# Mutating a minibinder against a Moraxella DUF2262 protein

The target was a DUF2262 domain-containing protein from Moraxella, possibly a single domain of the full protein. Its site combined helices, strands and loops, and was rich in aromatic and aliphatic side chains. The binder was a 64-residue miniprotein with three strands and a long helix.

Target sequence: MLNLFEPLEGYIGMNTHEYHNEFTGENWFAFKLTDDNQYEFLGNEGYFERSAIHDHKQMFGDWWFDEERKHVQECKDDYQKAQELFAKTNKLANIHSSDDEEIVQNDWLDEMGGDLSEQGGNWASPTYTPKAIDLKWQQDKLNITCQGKPLYFIAGVPAYHYGCSGADWIVLLYEPIDKIVVFTFDWS

Starting binder: MEEIFSFDDEDDESNRVKAFRNGDKVSLVPGPLLPSKYSEEQLEKLKDVITMAMKNIFFDYVYR

Predicted structure:
């Protein structure tokens, strides 16, 4: 069983460097899409271990830590409702409108597809990319590869609704030749 | 496993996007996503499918 991780301040993998490999780094991690269309993590399970709680309790006090856990639990409860709605209707809605049984447009996804260079932001920096990922800007063109093959921009989602209180976005990238799904985070 | 979304680019056979339901999980098989290639109905469905795939990964794996 993997340890629960709460990405405080939008940092995943920051204090688990001993578990990093070529596909995992600070705020960068990846999955293999298997032949039966399942996701297999491309790293050590220790990569997700919580390491920032002590520092946050010292800086912000016990109430802040309790608020973060409460927020993650609220997002998990919203996920369960969304999963039930999708199973019944094949559609999603804003779950935080729990009194409303009407299906409304979901706001859990901000951007979908399009040109990689136009979607670049603070996340599009080579500073923390793991060894398998090469990221370069040439003027206004962003090129990212995984194991030498191109990564495509798939989605940007508001990180808050996924329990990530410190990040603005979760970024989803995909490399279709080796079928590698890559996640990173954006912040202001 | 049930296919719940499928897009094939008429101009480029390599540009495909599919999604599958396996039990209570949604798996996305993405490709280069060029939104101008999709109808509004396809984009609405794809938005929900991508959202569920992201939620499945984060809440069932990352936060389990």
């Amino acid at each position: 069983m993997l340890n629960l991780f709460e990405p405080l301040e939008g940092y995943i993998g920051m204090n688990t460097h001993e578990y990093h490999n070529e596909f995992t780094g600070e705020n960068w991690f990846a999955f293999k899409l298997t032949d039966d269309n399942q996701y297999e993590f491309l790293g050590n399970e220790g990569y997700f271990e919580r390491s920032a709680i002590h520092d946050h309790k010292q800086m912000f006090g016990d109430w802040w830590f309790d608020e973060e856990r409460k927020h993650v639990q609220e997002c998990k409860d919203d996920y369960q409702k969304a999963q039930e709605l999708f199973a019944k209707t094949n559609k999603l809605a804003n779950i935080h409108s729990s009194d409303d049984e009407e299906i409304v447009q979901n706001d859990w996804l901000d951007e979908m597809g399009g040109d990689l260079s136009e979607q670049g932001g603070n996340w599009a920096s080579p500073t923390y990319t793991p060894k398998a990922i090469d990221l370069k800007w040439q003027q206004d063109k962003l090129n990212i590869t995984c194991q030498g093959k191109p990564l495509y921009f798939i989605a940007g989602v508001p990180a808050y609704h996924y329990g990530c209180s410190g990040a603005d976005w979760i970024v989803l990238l995909y490399e279709p030749i080796d079928k590698i799904v890559v996640f990173t985070f954006d912040w202001s | 496993m049930e296919e719940i979304f499928s897009f094939d680019d008429e101009d480029d056979e390599s540009n495909r996007v599919k999604a599958f339901r396996n039990g209570d999980k949604v798996s996305l098989v993405p490709g280069p996503l060029l939104p101008s290639k999709y109808s509004e109905e396809q984009l609405e469905k794809l938005k929900d499918v991508i959202t569920m795939a992201m939620k499945n990964i984060f809440f069932d794996y990352v936060y389990r």

All structures and binding changes here were computational predictions, not experimental observations. Each variant was built on the best design so far, the incumbent, and compared with it. Mutations always refer to the binder.

## The middle of the helix

Applied to the starting binder, N22D/M54E was predicted to be neutral for binding. Position 22, on the second strand, had no steady target contact in either form. M54 lay against target V157, Y162, I170, L172 and F183, and glutamate kept all but I170. A charge is usually costly in such hydrophobic surroundings, so the contacts did not explain the tolerance. The starting design stayed.

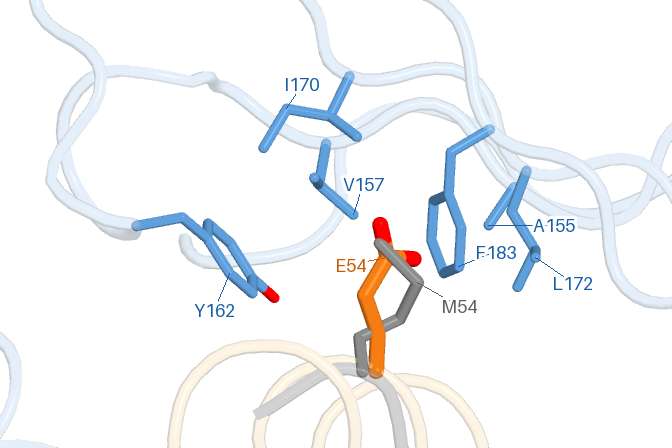
M54E near target V157, Y162, I170, L172 and F183, with the old side chain gray, the new one orange and target residues blue. The close-ups each come from a single predicted structure, whose polar contacts are dashed; the text goes by what most predictions agree on, which may be fewer bonds.

Relative to the incumbent, K55M strengthened the predicted association and was carried forward. The lysine had rested against target Y79, W108 and Y162. Methionine kept these and added A82, while binder F59 gained W108. A flexible, uncharged side chain probably suited this aromatic pocket by filling it without burying an amino group.

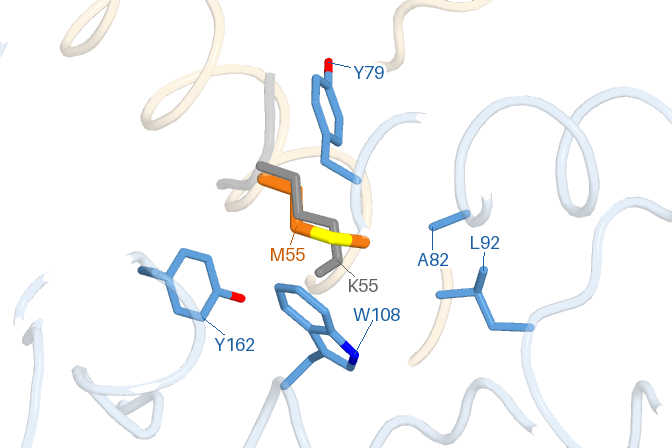
K55M with target Y79, A82, L92, W108 and Y162.

## The two ends of the helix

L43Y appeared to impair modelled binding and was dropped. Near the start of the helix, leucine only grazed target M112, whereas tyrosine packed against it. However, binder P35 lost target G113, and binder Y61 lost a hydrogen bond to target Q38. The larger ring may have gained its contact at the expense of the fit elsewhere.

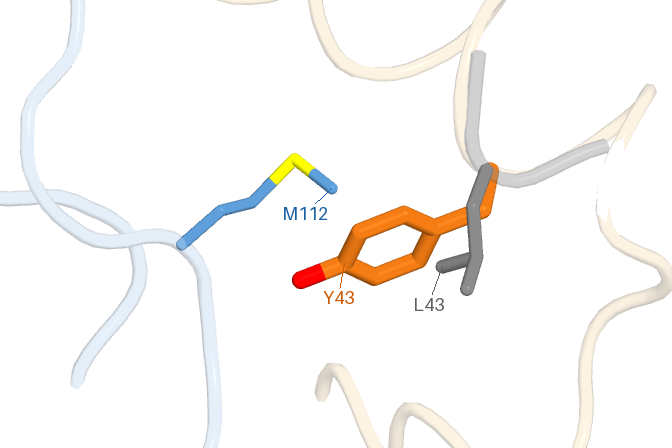
L43Y beside target M112.

L46H/V62F was predicted to bind far more weakly than the incumbent and was discarded. L46 had packed against target M112, but the more polar histidine found no steady partner. At the far end of the helix, V62 had touched target F29, F31 and F48. Phenylalanine gave up F31 and reached L2, I12 and F185, while the binder loop lost contacts with target Y152 and G113. Lost hydrophobic packing at 46 or crowding at 62 could have been responsible.

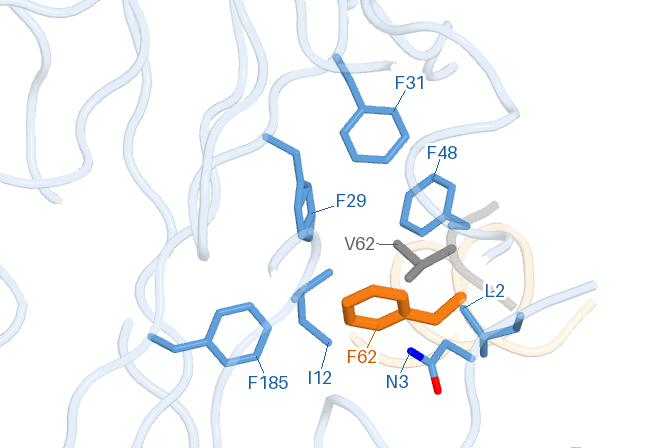
V62F with target L2, I12, F29, F31, F48 and F185.

In terms of predicted binding, R21V/V62A was a step backward, and the incumbent stood. On the second strand, valine could not reproduce the hydrogen bond from R21 to target N90. A62 left target F29, F31 and F48, instead touching F5 and forming a backbone hydrogen bond with L4. Both mutations removed plausible anchors, so neither could be blamed alone.

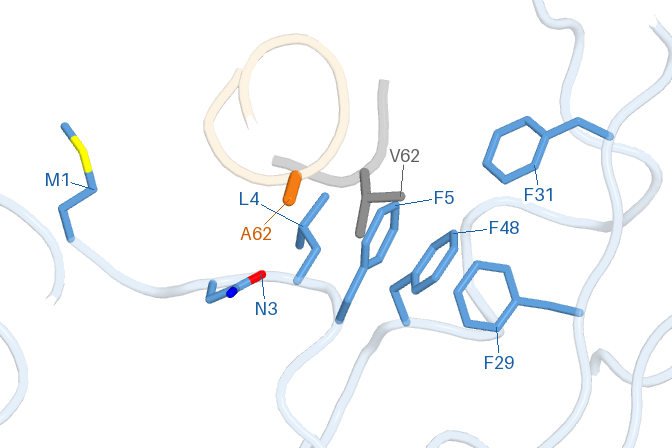
V62A with target L4, F5, F29, F31 and F48.

## The loop, the third strand and the adjoining helix

L33I/T51N was classed as affinity-enhancing in the predictions and became the incumbent. In the loop, isoleucine kept leucine's contacts with target G113 and I154 and its backbone hydrogen bond to G114, and added M112. In the helix, N51 retained target L92 and W108, reached L109, and hydrogen-bonded to Y162 through both side chain and backbone. Better loop packing or the new polar bonds might have helped, but the two were not separated.

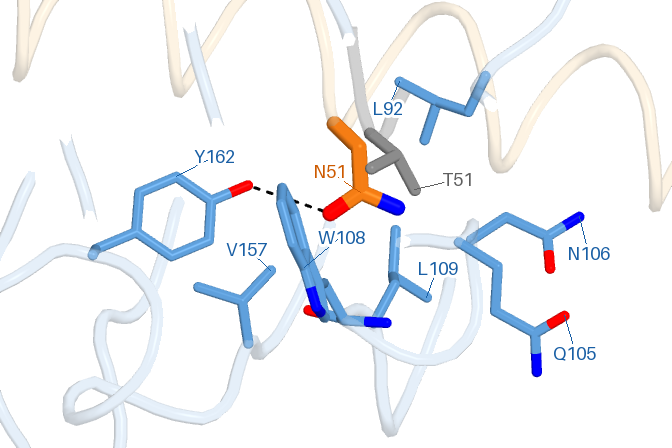
T51N with target L92, W108, L109 and Y162.

S27N/A53S was predicted to benefit binding and was also kept. On the third strand, N27 preserved serine's hydrogen bond to the backbone of target N37 but lost its packing against N37 and Y39. Helix position 53 only brushed target Y39, before and after. Elsewhere, binder V29, I50 and Y63 gained target N37, A155 and Y162, respectively, while other contacts disappeared. The mutated residues' own contacts did not explain the gain.

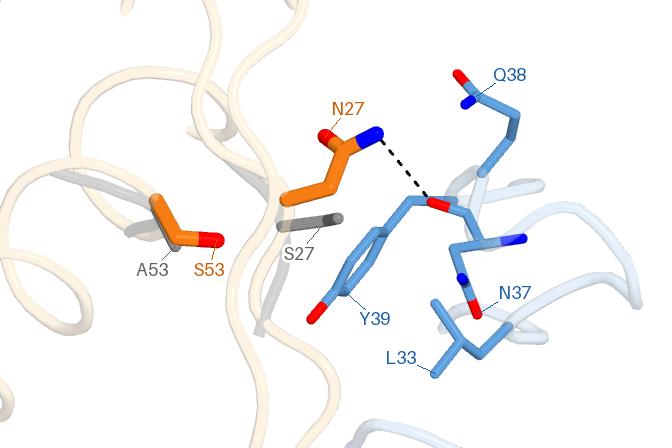
S27N and A53S with target L33, N37, Q38 and Y39.

## Around the rim

Relative to this incumbent, D24E/Y63E left the predicted association about the same and was not adopted. Loop residue E24 kept aspartate's packing and backbone hydrogen bond with target Q83. At the helix tip, E63 lost tyrosine's contacts with target F5 and Y162, retaining only a backbone hydrogen bond to K76. The ring therefore seemed dispensable in this pairing.

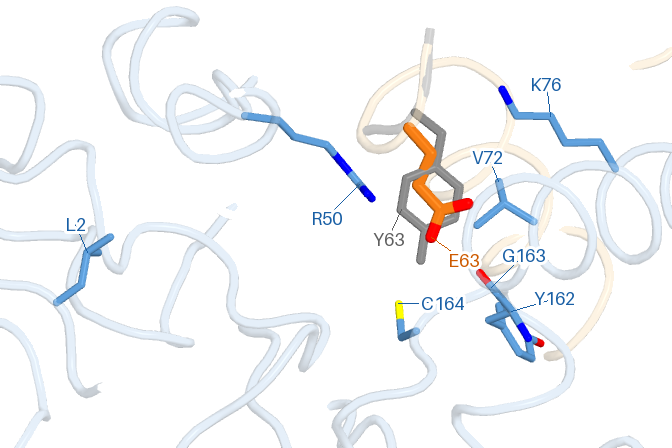
Y63E with target L2, K76, Y162 and G163.

P30V/I33L appeared to impair modelled binding severely and was dropped. V30 touched target I154 and Y174 as proline had, and the restored leucine at 33 added target M112 and I154. Yet the neighboring strand shifted its contacts, and binder L28 lost its backbone hydrogen bond to target Y39. Since earlier designs had held that bond with leucine at 33, the loss of proline's rigidity was a plausible cause, though it was not tested alone.

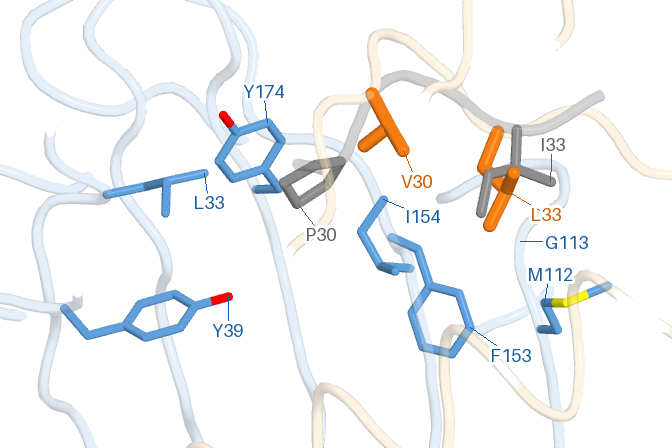
I33L and P30V with target Y39, M112, G113, I154 and Y174.

G31K/D48F was computed to bind much more weakly than the incumbent and was discarded. Loop position 31 stayed at the fringe of target I154 and Y174. In the helix, D48 had touched target K91 and L92 and hydrogen-bonded to the L92 backbone. Phenylalanine packed against F86 and L92 but lost K91 and the hydrogen bond. That polar attachment may have mattered, or the loop may have needed glycine's backbone freedom.

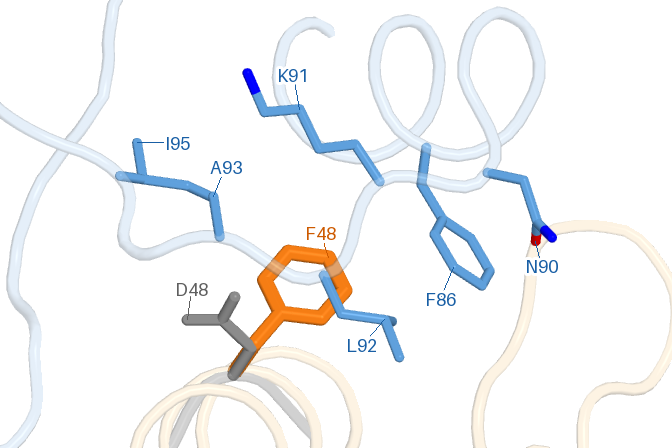
D48F with target F86, N90, K91 and L92.

For predicted binding, L28Y was a setback, and the incumbent remained. This third-strand residue hydrogen-bonded to target Y39 through its backbone in both forms. Binder R21 and M52 even gained contacts with target F86 and A82. The contacts did not account for the decline, although a bulkier ring could have strained the local packing.

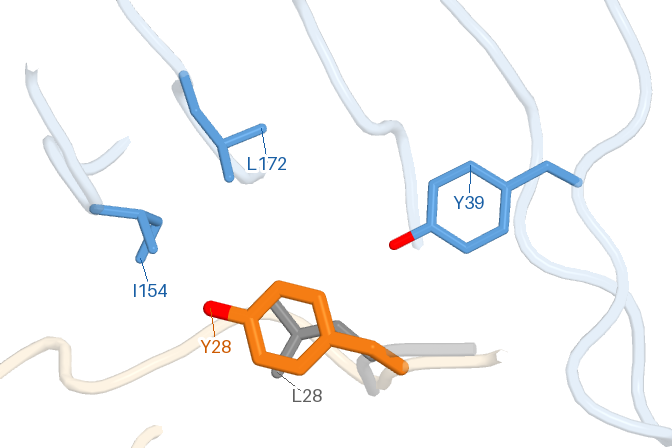
L28Y with target Y39, I154 and L172.

## The aromatic stretch of the helix

F59Y was classed as neutral for predicted affinity and was not kept. Tyrosine preserved the packing against target C75, K76, Y79 and Y162 and added hydrogen bonds to the backbone of H161 and G163. Those bonds may only have repaid the cost of taking the hydroxyl out of water.

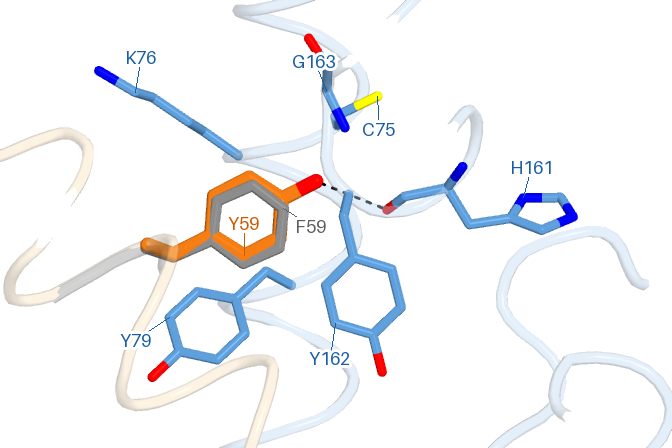
F59Y with target C75, K76, Y79, H161, Y162 and G163.

Applied to the incumbent, I4V/F58I was predicted to be neutral as well, and was set aside. On the first strand, V4 exchanged target F86 for N90, while binder R21 picked up F86. I58 retained target Y162, I170 and F183 but no longer reached F29 or F185. A smaller hydrophobic residue apparently covered enough of this pocket.

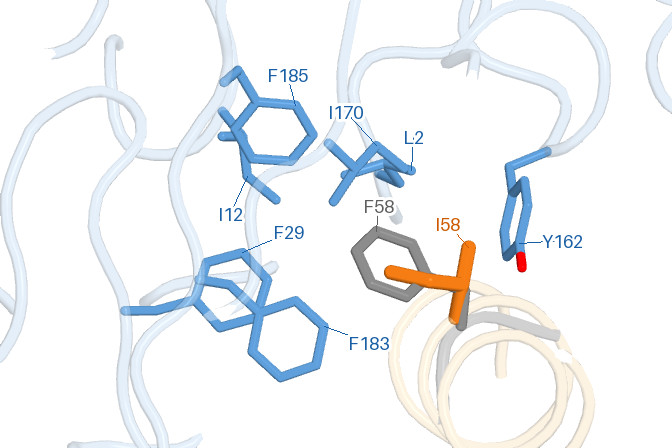
F58I with target F29, Y162, I170, F183 and F185.

## The hydrophobic face and its polar neighbors

V29M/I50N greatly weakened the predicted association and was dropped. V29, on the third strand, had packed against target L33 and N37, and helix residue I50 against target L109, M112 and A155. The variant could not be placed reliably on the target, so its contacts were unknown. An amide in that hydrophobic patch was a reasonable suspect, but the longer methionine could also have interfered.

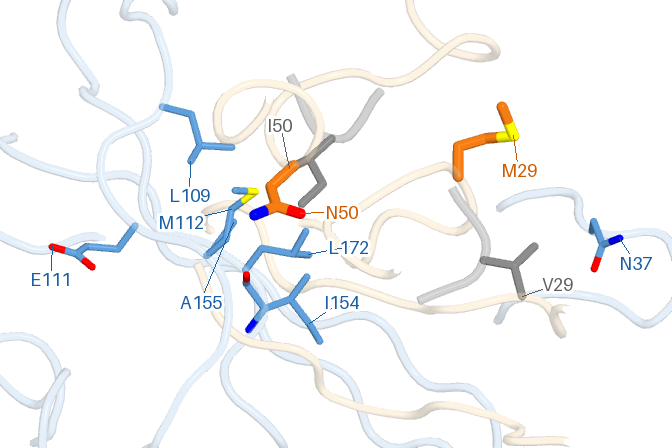
I50N and V29M laid onto the incumbent's pose, with target N37, L109, M112 and A155.

P32V/N56L appeared to impair computed binding and was not retained. Loop residue V32 still touched target Y152, as proline had. In the helix, leucine could not replace the hydrogen bond from N56 to target Y79, and binder D60 also lost its bond and packing there. The loss could have come from releasing Y79 or from loosening the loop.

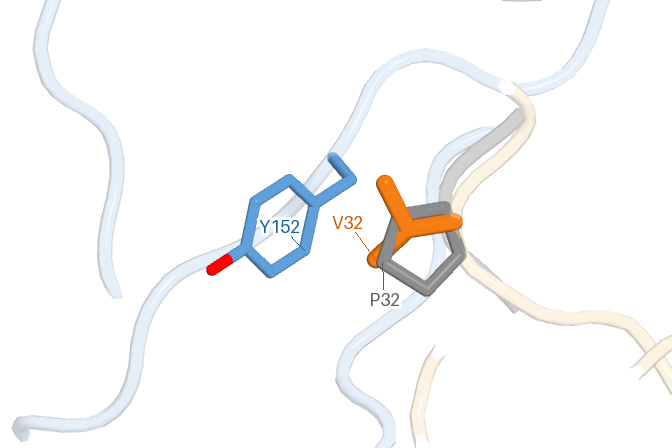
P32V beside target Y152.

N51E was predicted to bind about as strongly as the incumbent, which stayed. Glutamate kept target L92 and W108, added L109, and traded the hydrogen bonds with Y162 for one to the L109 backbone. The bonds to Y162 thus seemed replaceable when another polar partner was available.

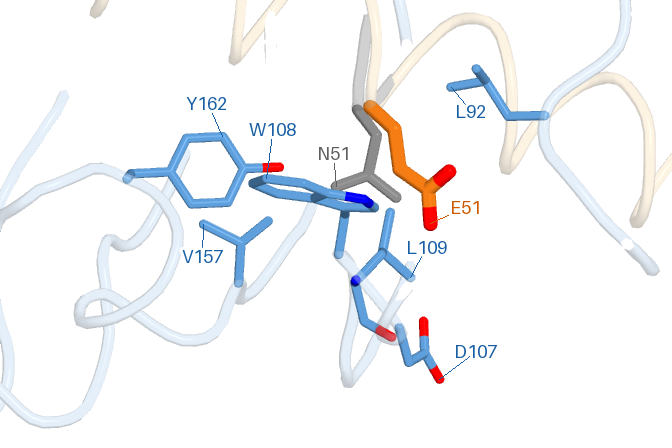
N51E with target L92, W108, L109 and Y162.

## The resulting interface

The best design carried S27N/L33I/T51N/A53S/K55M. It was predicted to bind far better than the start, with a confidently modelled interface.

Final binder: MEEIFSFDDEDDESNRVKAFRNGDKVNLVPGPILPSKYSEEQLEKLKDVINMSMMNIFFDYVYR

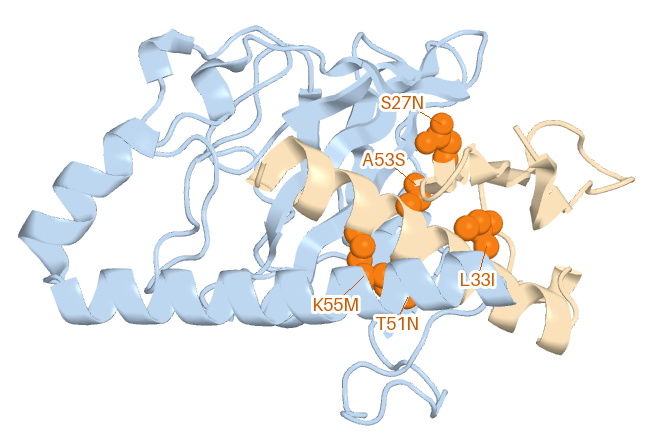
The whole final complex, with the target pale blue, the binder pale orange and the side chains that differ from the start as orange spheres.

The predictions favored a largely hydrophobic helix face, with binder L46 and I50 against target M112, and M54, I57, F58, F59, Y61 and V62 along the aromatic-rich surface. The clearest single lesson was methionine over lysine at binder 55, among target Y79, W108 and Y162. Position 51 accepted asparagine or glutamate, 59 accepted either phenylalanine or tyrosine, and 54, 58 and 63 tolerated substitution in the pairs tried.

Around this core, the predictions favored keeping the hydrogen bonds from binder R21, D48 and N56 to target N90, L92 and Y79, and the backbone bonds from binder 28 and 33 to target Y39 and G114. Tyrosine at binder 28 or 43 was disfavored on its own. With less certainty, because the mutations came in pairs, the predictions argued against polar residues at 46 or 50, a larger or smaller residue at 62, and changes to the P30–G31–P32 loop.